The starting design is a nanobody (VHH) directed at a methylated-DNA-[protein]-cysteine S-methyltransferase DNA binding domain-containing protein from Acidihalobacter. All structures here are computed, as is every verdict on whether a change helps, harms or preserves binding. Residues are numbered sequentially along each chain, not by an antibody scheme.

Target: MTSRLIGALPMPWATLGVHAESDRLTGLDWLTAESDVTPEGGPLTTTERVLLERCRSQIERYLQDPAQGFDLPLTEALGTPFQRRVWAALCAIPTGEVRSYGTLAAALGSGPRAVAQACRANPWALVVPCHRVVSSNGWGGYGGATDTDSRLLRVKRAILAHEGATVQAHSSSAS

Starting design: EVQLVESGGGLVQAGGSLRLSCVASGITGGRFFAAWYRQPPGNERDWVATIMSGIRSYADSVKGRFTVSRDNAKNTLYLQMNSLEPEDTATYYCWDQRHQIWGQGTLVTVSS

Predicted complex (target, then binder):
């Protein structure tokens, strides 16, 4: 019925909040240090515990080997048709690769701004790999953060480094 | 060890149809996220279609003509290609997101 935080999974660059409704993930997001990690709405159900353990296990494998992909149940109740097209296209980007907003937009018959907005709307950080989309001259945004700053852009850089991806973002602000 | 084998390619006249299959072996249990790519002669691999849970996404160049589907009982991904055009000539590859692996490809040639 109602989406809620069911757990928090520490990773080297941030803690991943896990949100679910029943047996489906409704969100994955990078928590701040001030975030309340207590599950909302009381003790976890058996279904939620199984789902959280599935997430934990796959995250551990990904940390050991970033070529290990994810097989997690995402809710089908979120997003506009266009957003879902973008999110599904993101999942086709292999680990270690990046795409520009423009290249992805051309493939989808759309524009880079619309693709960027759909990427910002991605409910499932890491698993739907919007971190693999960059601007043509830098890192681009991540989770609503701007190019020049933030905790979330540091997370994006760390994830891409873990994945072995090469990005020319170091010169983006100077070039 | 997981392996992907594409089949169903061949020569077809423009306007025709083909159905490609990608059989996965060595997969344990569950569902898989998968995509079709194609590599036209002398060009890079281009994304064609993705199936993710119940969501299907298509490159604009094939939208309305191609349909991706899967049969989990057979561990098989399908690409139904209708209204084929010479520009669809390419080697078609399936890619499994979970294992980050590619098949060997199947050649589709569309003659005018």
């Amino acid at each position: 019925m109602t989406s809620r935080l069911i757990g928090a999974l520490p990773m080297p660059w941030a803690t991943l909040g896990v949100h679910a409704e029943s047996d489906r993930l409704t969100g994955l997001d990078w928590l701040t240090a001030e975030s309340d990690v207590t599950p909302e709405g009381g003790p976890l159900t058996t279904t939620e515990r199984v789902l959280l353990e599935r997430c934990r296990s796959q995250i551990e494998r990904y940390l050991q080997d970033p070529a290990q992909g994810f097989d997690l149940p995402l809710t089908e109740a979120l997003g506009t048709p266009f957003q879902r097209r973008v999110w599904a296209a993101l999942c086709a980007i292999p680990t270690g690769e990046v795409r520009s907003y423009g290249t992805l937009a051309a493939a989808l018959g759309s524009g880079p701004r619309a693709v960027a907005q759909a990427c910002r709307a991605n409910p499932w950080a890491l698993v739907v790999p919007c971190h693999r989309v960059v601007s043509s001259n830098g890192w681009g945004g991540y989770g609503g953060a701007t190019d020049t700053d933030s905790r979330l852009l540091r997370v994006k850089r760390a994830i891409l480094a873990h994945e072995g991806a090469t990005v020319q973002a170091h010169s983006s602000s100077a070039s | 060890e997981v392996q992907l084998v594409e089949s169903g390619g061949g020569l077809v006249q423009a306007g025709g149809s083909l159905r490609l299959s990608c059989v996965a072996s060595g997969i344990t249990g569950g569902r898989f996220f998968a995509a079709w790519y194609r590599q036209p002669p002398g060009n890079e691999r281009d994304w064609v279609a993705t199936i993710m849970s119940g969501i299907r996404s298509y490159a604009d160049s094939v939208k309305g003509r191609f349909t991706v589907s899967r049969d989990n009982a057979k561990n098989t991904l399908y690409l139904q290609m209708n209204s084929l055009e010479p520009e669809d000539t390419a080697t078609y590859y399936c890619w499994d997101q979970r294992h980050q692996i590619w098949g060997q490809g199947t050649l589709v040639t569309v003659s005018s």

The nanobody lies across the target helix running from R84 to A92. Its framework residues Y37 and W47 and CDR3 residue W95 gather around target A92, while CDR2 meets E76, R84, R85 and A88. CDR3 also reaches the target loop carrying G69 and D71, and framework D60 sits against A107 to G109. This design is the first reference, and any candidate that outranks the reference replaces it.

Problem: In the binder, G30 of CDR1 grazes target D71, G54 of CDR2 hydrogen-bonds to E76 through its backbone, and R98 of CDR3 forms a salt bridge with D71. What does G30P/G54S/R98K do?

Solution: Predicted binding is improved, and all three substitutions are kept. S54 adds a side-chain hydrogen bond to E76, while K98 loses the salt bridge but retains a backbone bond to target G69. Binder F32 and F33 gain contacts with the D71 loop. The serine hydroxyl suits a carboxylate, though no single substitution can be credited.

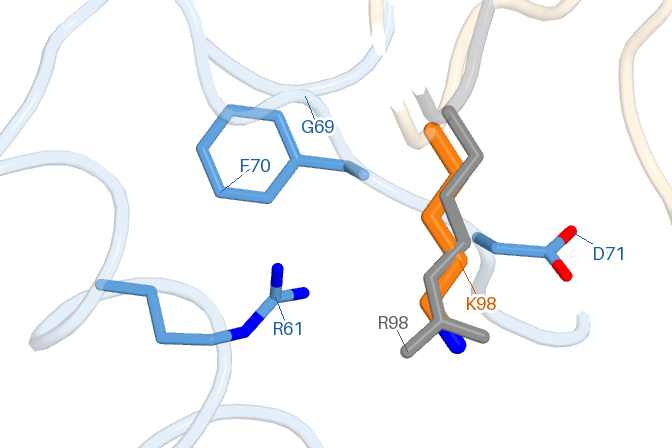
R98K is shown with the old side chain gray, the new one orange, and target R61, G69, F70 and D71 blue. The close-ups each come from a single predicted structure, whose polar contacts are dashed; the discussion ignores those that don't recur across predictions.

Problem: Q97 in CDR3 only brushes target G69, F70, C91, V127 and P129. How does Q97R fare?

Solution: It ranks higher and becomes the reference. R97 packs against C91 and V127 and hydrogen-bonds to the V127 backbone, although binder F33 loses its packing on D71. The longer side chain probably spans a gap that glutamine leaves open.

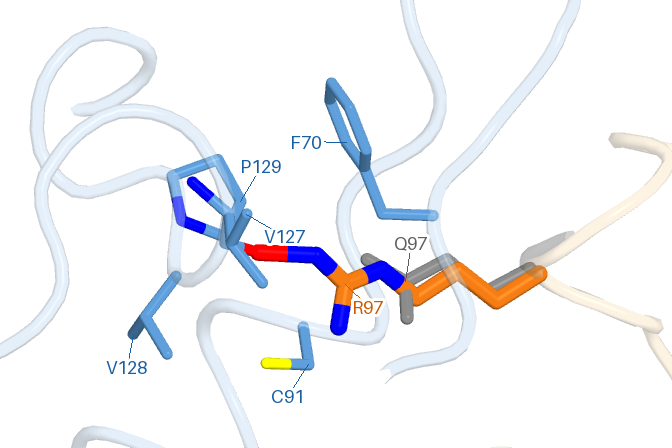
Q97R is shown with target F70, C91, V127 and P129.

Problem: Binder A59 in CDR2 lightly touches target A107, and W95 rests on A92 and P94. What follows from A59V/W95L?

Solution: Predicted affinity falls sharply, so the reference stands. V59 now packs on A107, but L95 hardly reaches A92 and leaves P94. Losing the broad indole surface is the likelier cause, though the two changes are not separated.

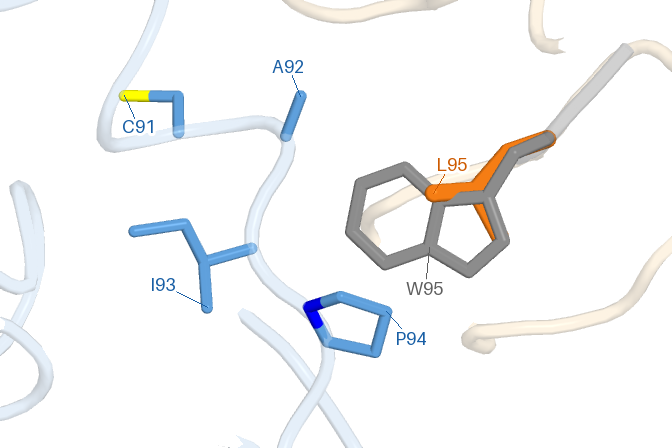
W95L is shown with target C91, A92, I93 and P94.

Problem: S53 in CDR2 packs against target E76. What is the effect of S53G?

Solution: The modelled interaction gets stronger, and G53 is carried forward. It makes only slight contact with E76, so the contacts do not explain the gain. Glycine may let the loop bend more comfortably.

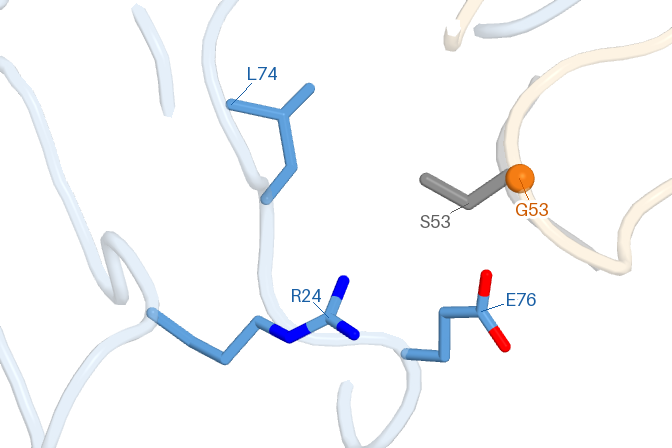
S53G is shown with target R24, L74 and E76.

Problem: F33 in CDR1 lies on target C91, and I55 in CDR2 on R84. How does F33I/I55N compare?

Solution: Predicted binding is essentially unchanged, and neither substitution is kept. I33 still packs on C91, so a ring seems unnecessary there. N55 trades packing for a hydrogen bond to the R84 backbone. Elsewhere, binder Y37 gains a bond to target R99 and binder S57 loses one to R85, perhaps an even exchange.

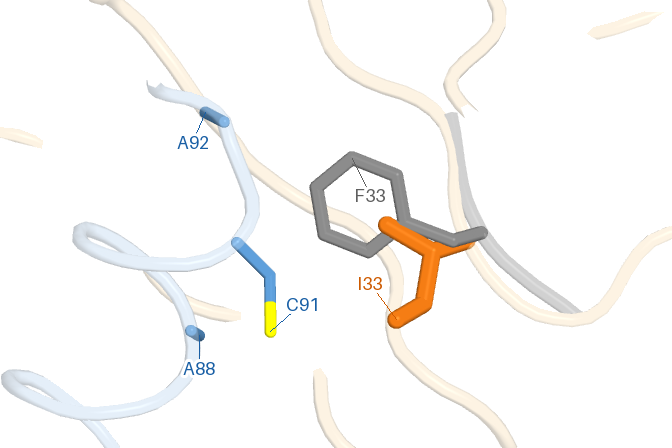
F33I is shown with target A88, C91 and A92.

Problem: Binder P30 grazes target D71, Y58 in CDR2 bonds to R85 through its backbone, and R97 engages C91 and V127. What comes of P30D/Y58F/R97I?

Solution: The candidate ranks far lower and is dropped. No reliable pose emerges, so its contacts cannot be read. Isoleucine cannot make arginine's side-chain hydrogen bond, and D30 might repel D71, but the blame cannot be apportioned.

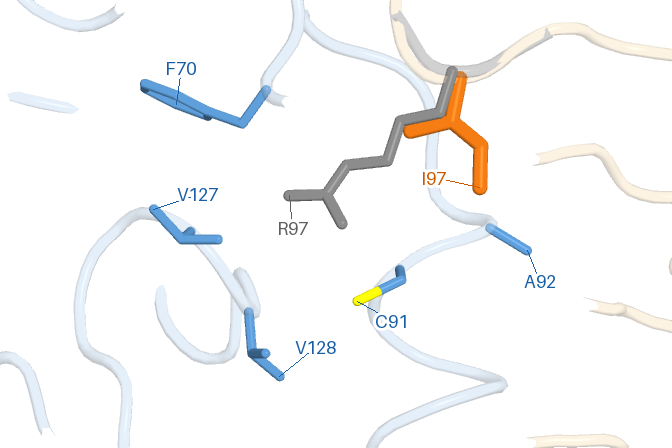
R97I is overlaid on the reference pose, with target F70, C91, A92 and V127.

Problem: In CDR1, F33 packs on target C91 and A35 just reaches A92. What happens with F33V/A35N?

Solution: Predicted affinity rises, and both join the reference. V33 keeps the C91 contact, and N35 packs on A92. Binder R31 gains a salt bridge to D71 and K98 packs on F70, while Y58 loses its bond to R85 and R97 its packing on V127. Shrinking one side chain and enlarging its neighbor may fit the helix better, though only the pair is tested.

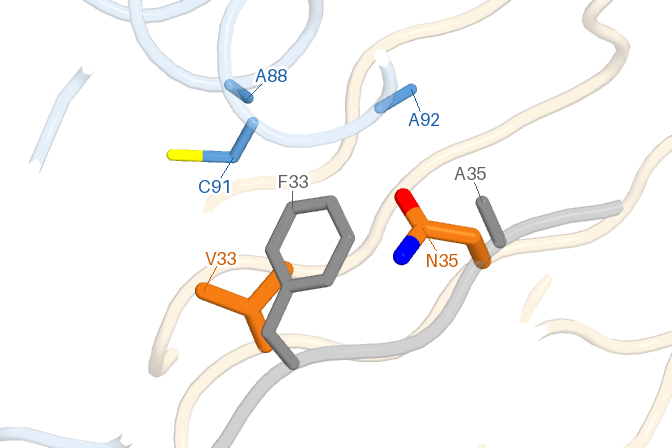
F33V/A35N is shown with target A88, C91 and A92.

Problem: Binder P30 skims target D71, and R31 forms a salt bridge with it. How does P30E/R31E rank?

Solution: It ranks lower and is set aside. E31 finds a salt bridge with target R24, and binder K98 pairs with D71, but F32 loses its backbone bond to D71 and its packing on P73 and L74. Added negative charge near D71 may displace CDR1, at a cost the new ion pairs do not repay.

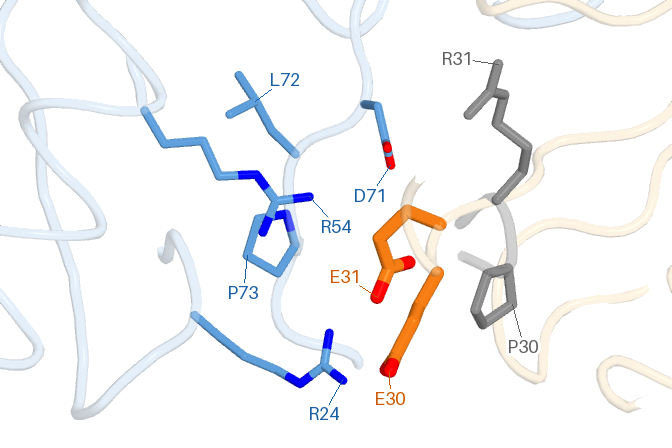
P30E/R31E is shown with target R24, R54, D71, L72 and P73.

Problem: Binder N35 sits against target A92. What does N35Y do?

Solution: It is predicted to be severely damaging, and N35 stays. The model cannot place this candidate with confidence. Binder Y37, W47 and W95 already surround A92, so there is probably too little room for a ring tipped with a hydroxyl.

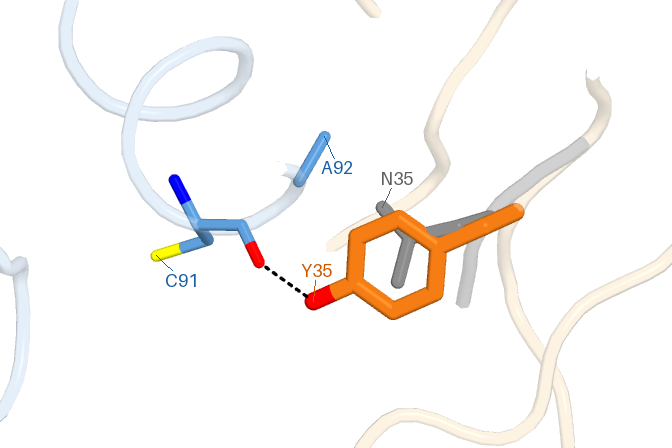
N35Y is shown with target C91 and A92.

Problem: Binder N35 packs on target A92, while R56 and A59 in CDR2 lightly touch R85 and A107, respectively. What is the result of N35D/R56E/A59L?

Solution: Predicted binding is greatly reduced, with no dependable pose, and the candidate is discarded. Burying a carboxylate beside A92 could be costly, but either CDR2 substitution may also contribute.

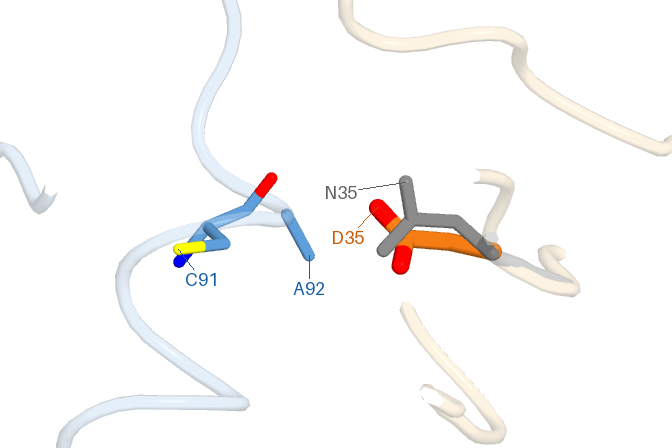
N35D is overlaid on the reference pose, with target C91 and A92.

Problem: Binder I55 packs on target R84, and H99 in CDR3 brushes A67 and Q68. Where does I55T/H99Y land?

Solution: It ranks about level with the reference, which is retained. T55 still packs on R84, and Y99 makes the same glancing contacts as histidine. Both positions appear to ask little of their side chains.

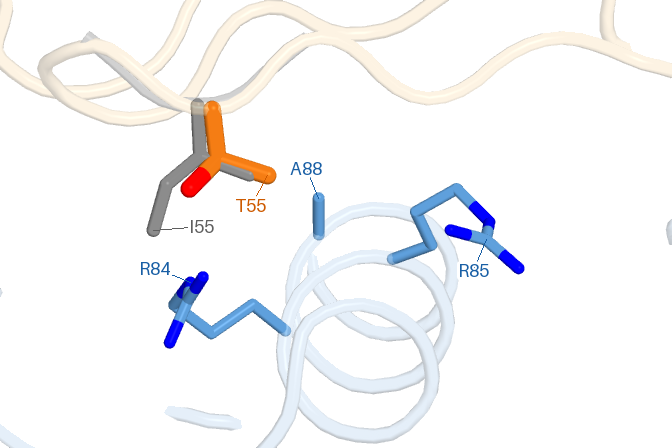
I55T is shown with target R84, R85 and A88.

Problem: Binder R31 packs on target D71 and pairs with its charge. How does R31P fare?

Solution: It is predicted to be tolerated, without a gain, so R31 remains. P31 scarcely touches D71. The salt bridge therefore seems dispensable, as ion pairs exposed to water often are, and its loss alone is unlikely to explain the P30E/R31E result.

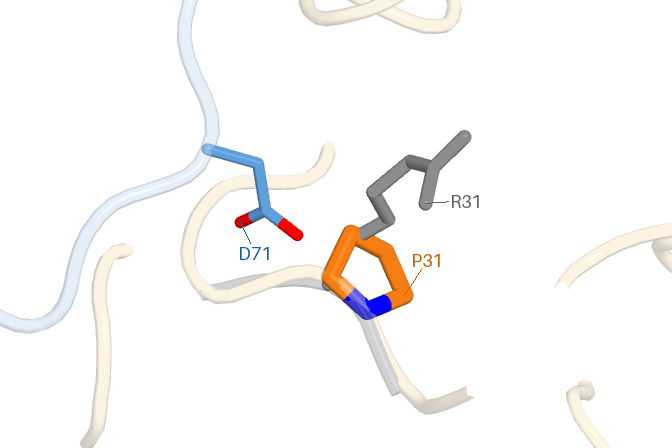
R31P is shown with target D71.

Problem: With binder R31 on target D71 and N35 on A92, what does R31L/N35F bring?

Solution: The modelled interaction gets weaker, and the pair is not adopted. L31 packs on D71 without a salt bridge. F35 reaches both C91 and A92, while binder V33 leaves C91 and bonds to D71 through its backbone. Since position 31 tolerates proline, crowding by F35 is the likelier cause, although this ring, unlike tyrosine, still permits a pose.

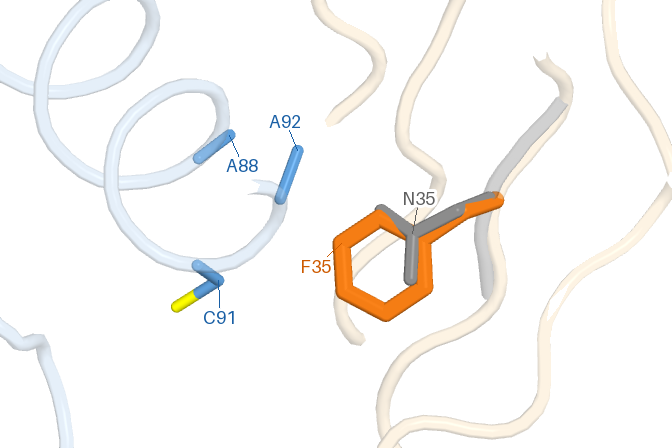
N35F is shown with target A88, C91 and A92.

Problem: Binder R97 packs on target C91 and hydrogen-bonds to the V127 backbone. What is the effect of R97Y?

Solution: Predicted affinity falls steeply, and arginine stays. Y97 preserves both contacts and adds packing on F70, yet binder R31 comes off D71 and F32 off P73. The rigid ring may shift CDR1, or arginine's charge may matter. The local contacts alone do not explain so large a loss.

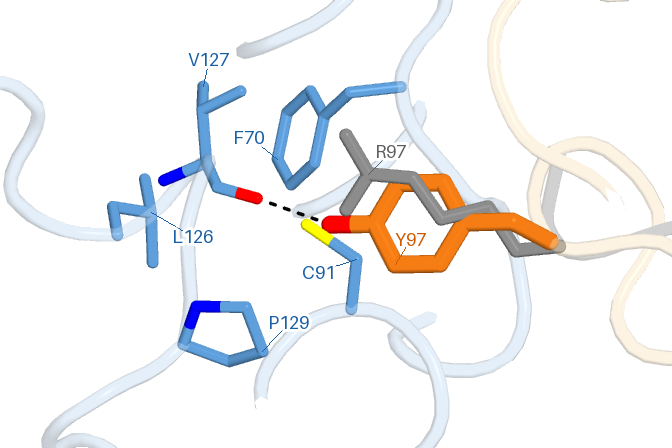
R97Y is shown with target F70, C91, V127 and P129.

Problem: Binder N35 meets target A92, M52 in CDR2 packs on W87 and A88, and G53 grazes E76. What follows from N35G/M52I/G53I?

Solution: The candidate ranks much lower, has no trustworthy pose and is not kept. G35 gives up a packing side chain, while branched isoleucines may strain CDR2 where methionine and glycine are flexible. Any of these could be responsible.

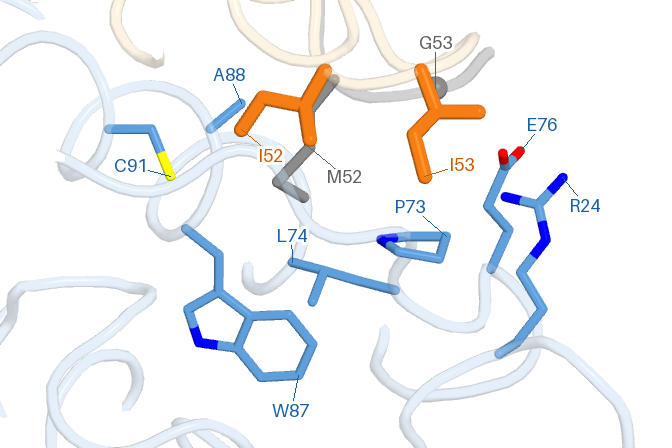
M52I/G53I is overlaid on the reference pose, with target L74, E76, W87 and A88.

Problem: Binder I55 leans on target R84. What happens with I55V?

Solution: Predicted binding is about the same, and the reference holds. V55 packs on R84 too, suggesting that isoleucine's extra carbon contributes little.

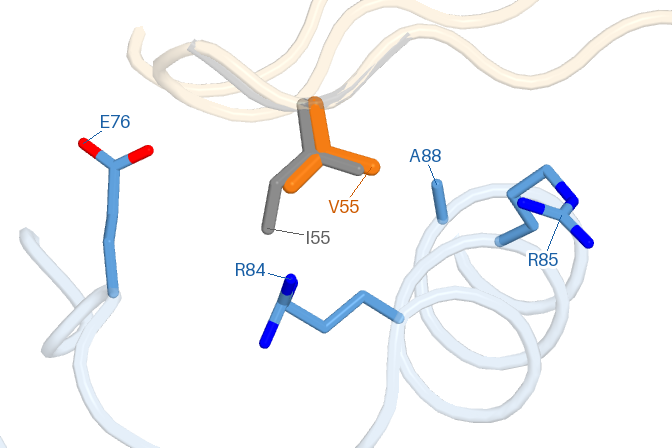
I55V is shown with target E76, R84, R85 and A88.

Problem: Binder H99 makes faint contact with target A67 and Q68. How does H99F compare?

Solution: The ranking hardly moves, so H99 is retained. F99 touches the same residues just as lightly, and binder I55 picks up packing on E76. Position 99 probably lies too near the rim for the choice of ring to matter.

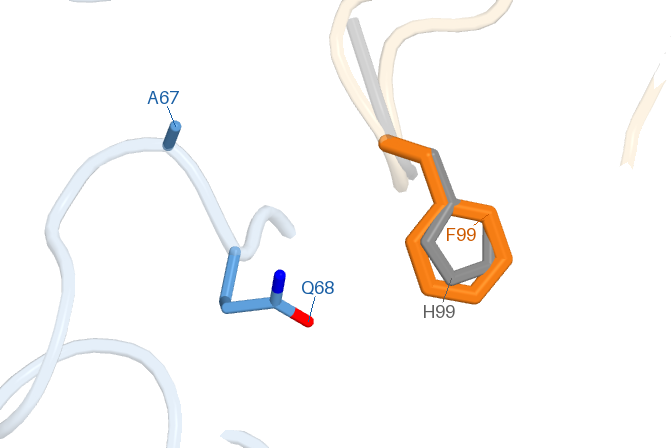
H99F is shown with target A67 and Q68.

The best design overall is the reference established by F33V/A35N. It carries G30P/F33V/A35N/S53G/G54S/Q97R/R98K, ranks far higher than the start and has a confidently predicted interface.

Final design: EVQLVESGGGLVQAGGSLRLSCVASGITGPRFVANWYRQPPGNERDWVATIMGSIRSYADSVKGRFTVSRDNAKNTLYLQMNSLEPEDTATYYCWDRKHQIWGQGTLVTVSS

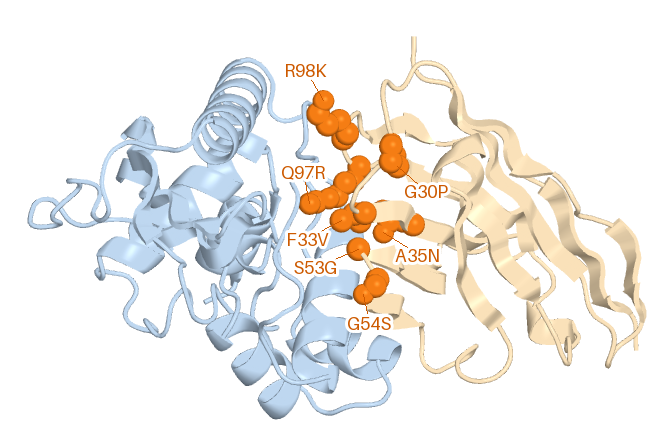
The final complex is shown with the target pale blue, the binder pale orange and the side chains that differ from the start as orange spheres.

The predictions favor close packing on the target helix around A88, C91 and A92. Binder Y37, W47 and W95 supply broad aromatic surfaces, M52 covers W87 and A88, and the compact V33 and N35 fit beside them. Arginine is preferred at 97, where it reaches the target's V127 backbone. Near E76, the favored design has glycine at 53 and a hydrogen-bonding serine at 54. Backbone bonds from F32 and K98 hold the target's G69 to D71 loop, while D60 and Q100 anchor the edges at A107 and T95.

Binder positions 55 and 99 accept several side chains, and 31 can do without its charge. The predictions argue against tyrosine at 35 or 97 and, less certainly because these come in combinations, against phenylalanine, aspartate or glycine at 35, leucine at 95, isoleucine at 52, 53 or 97, and acidic residues facing target D71.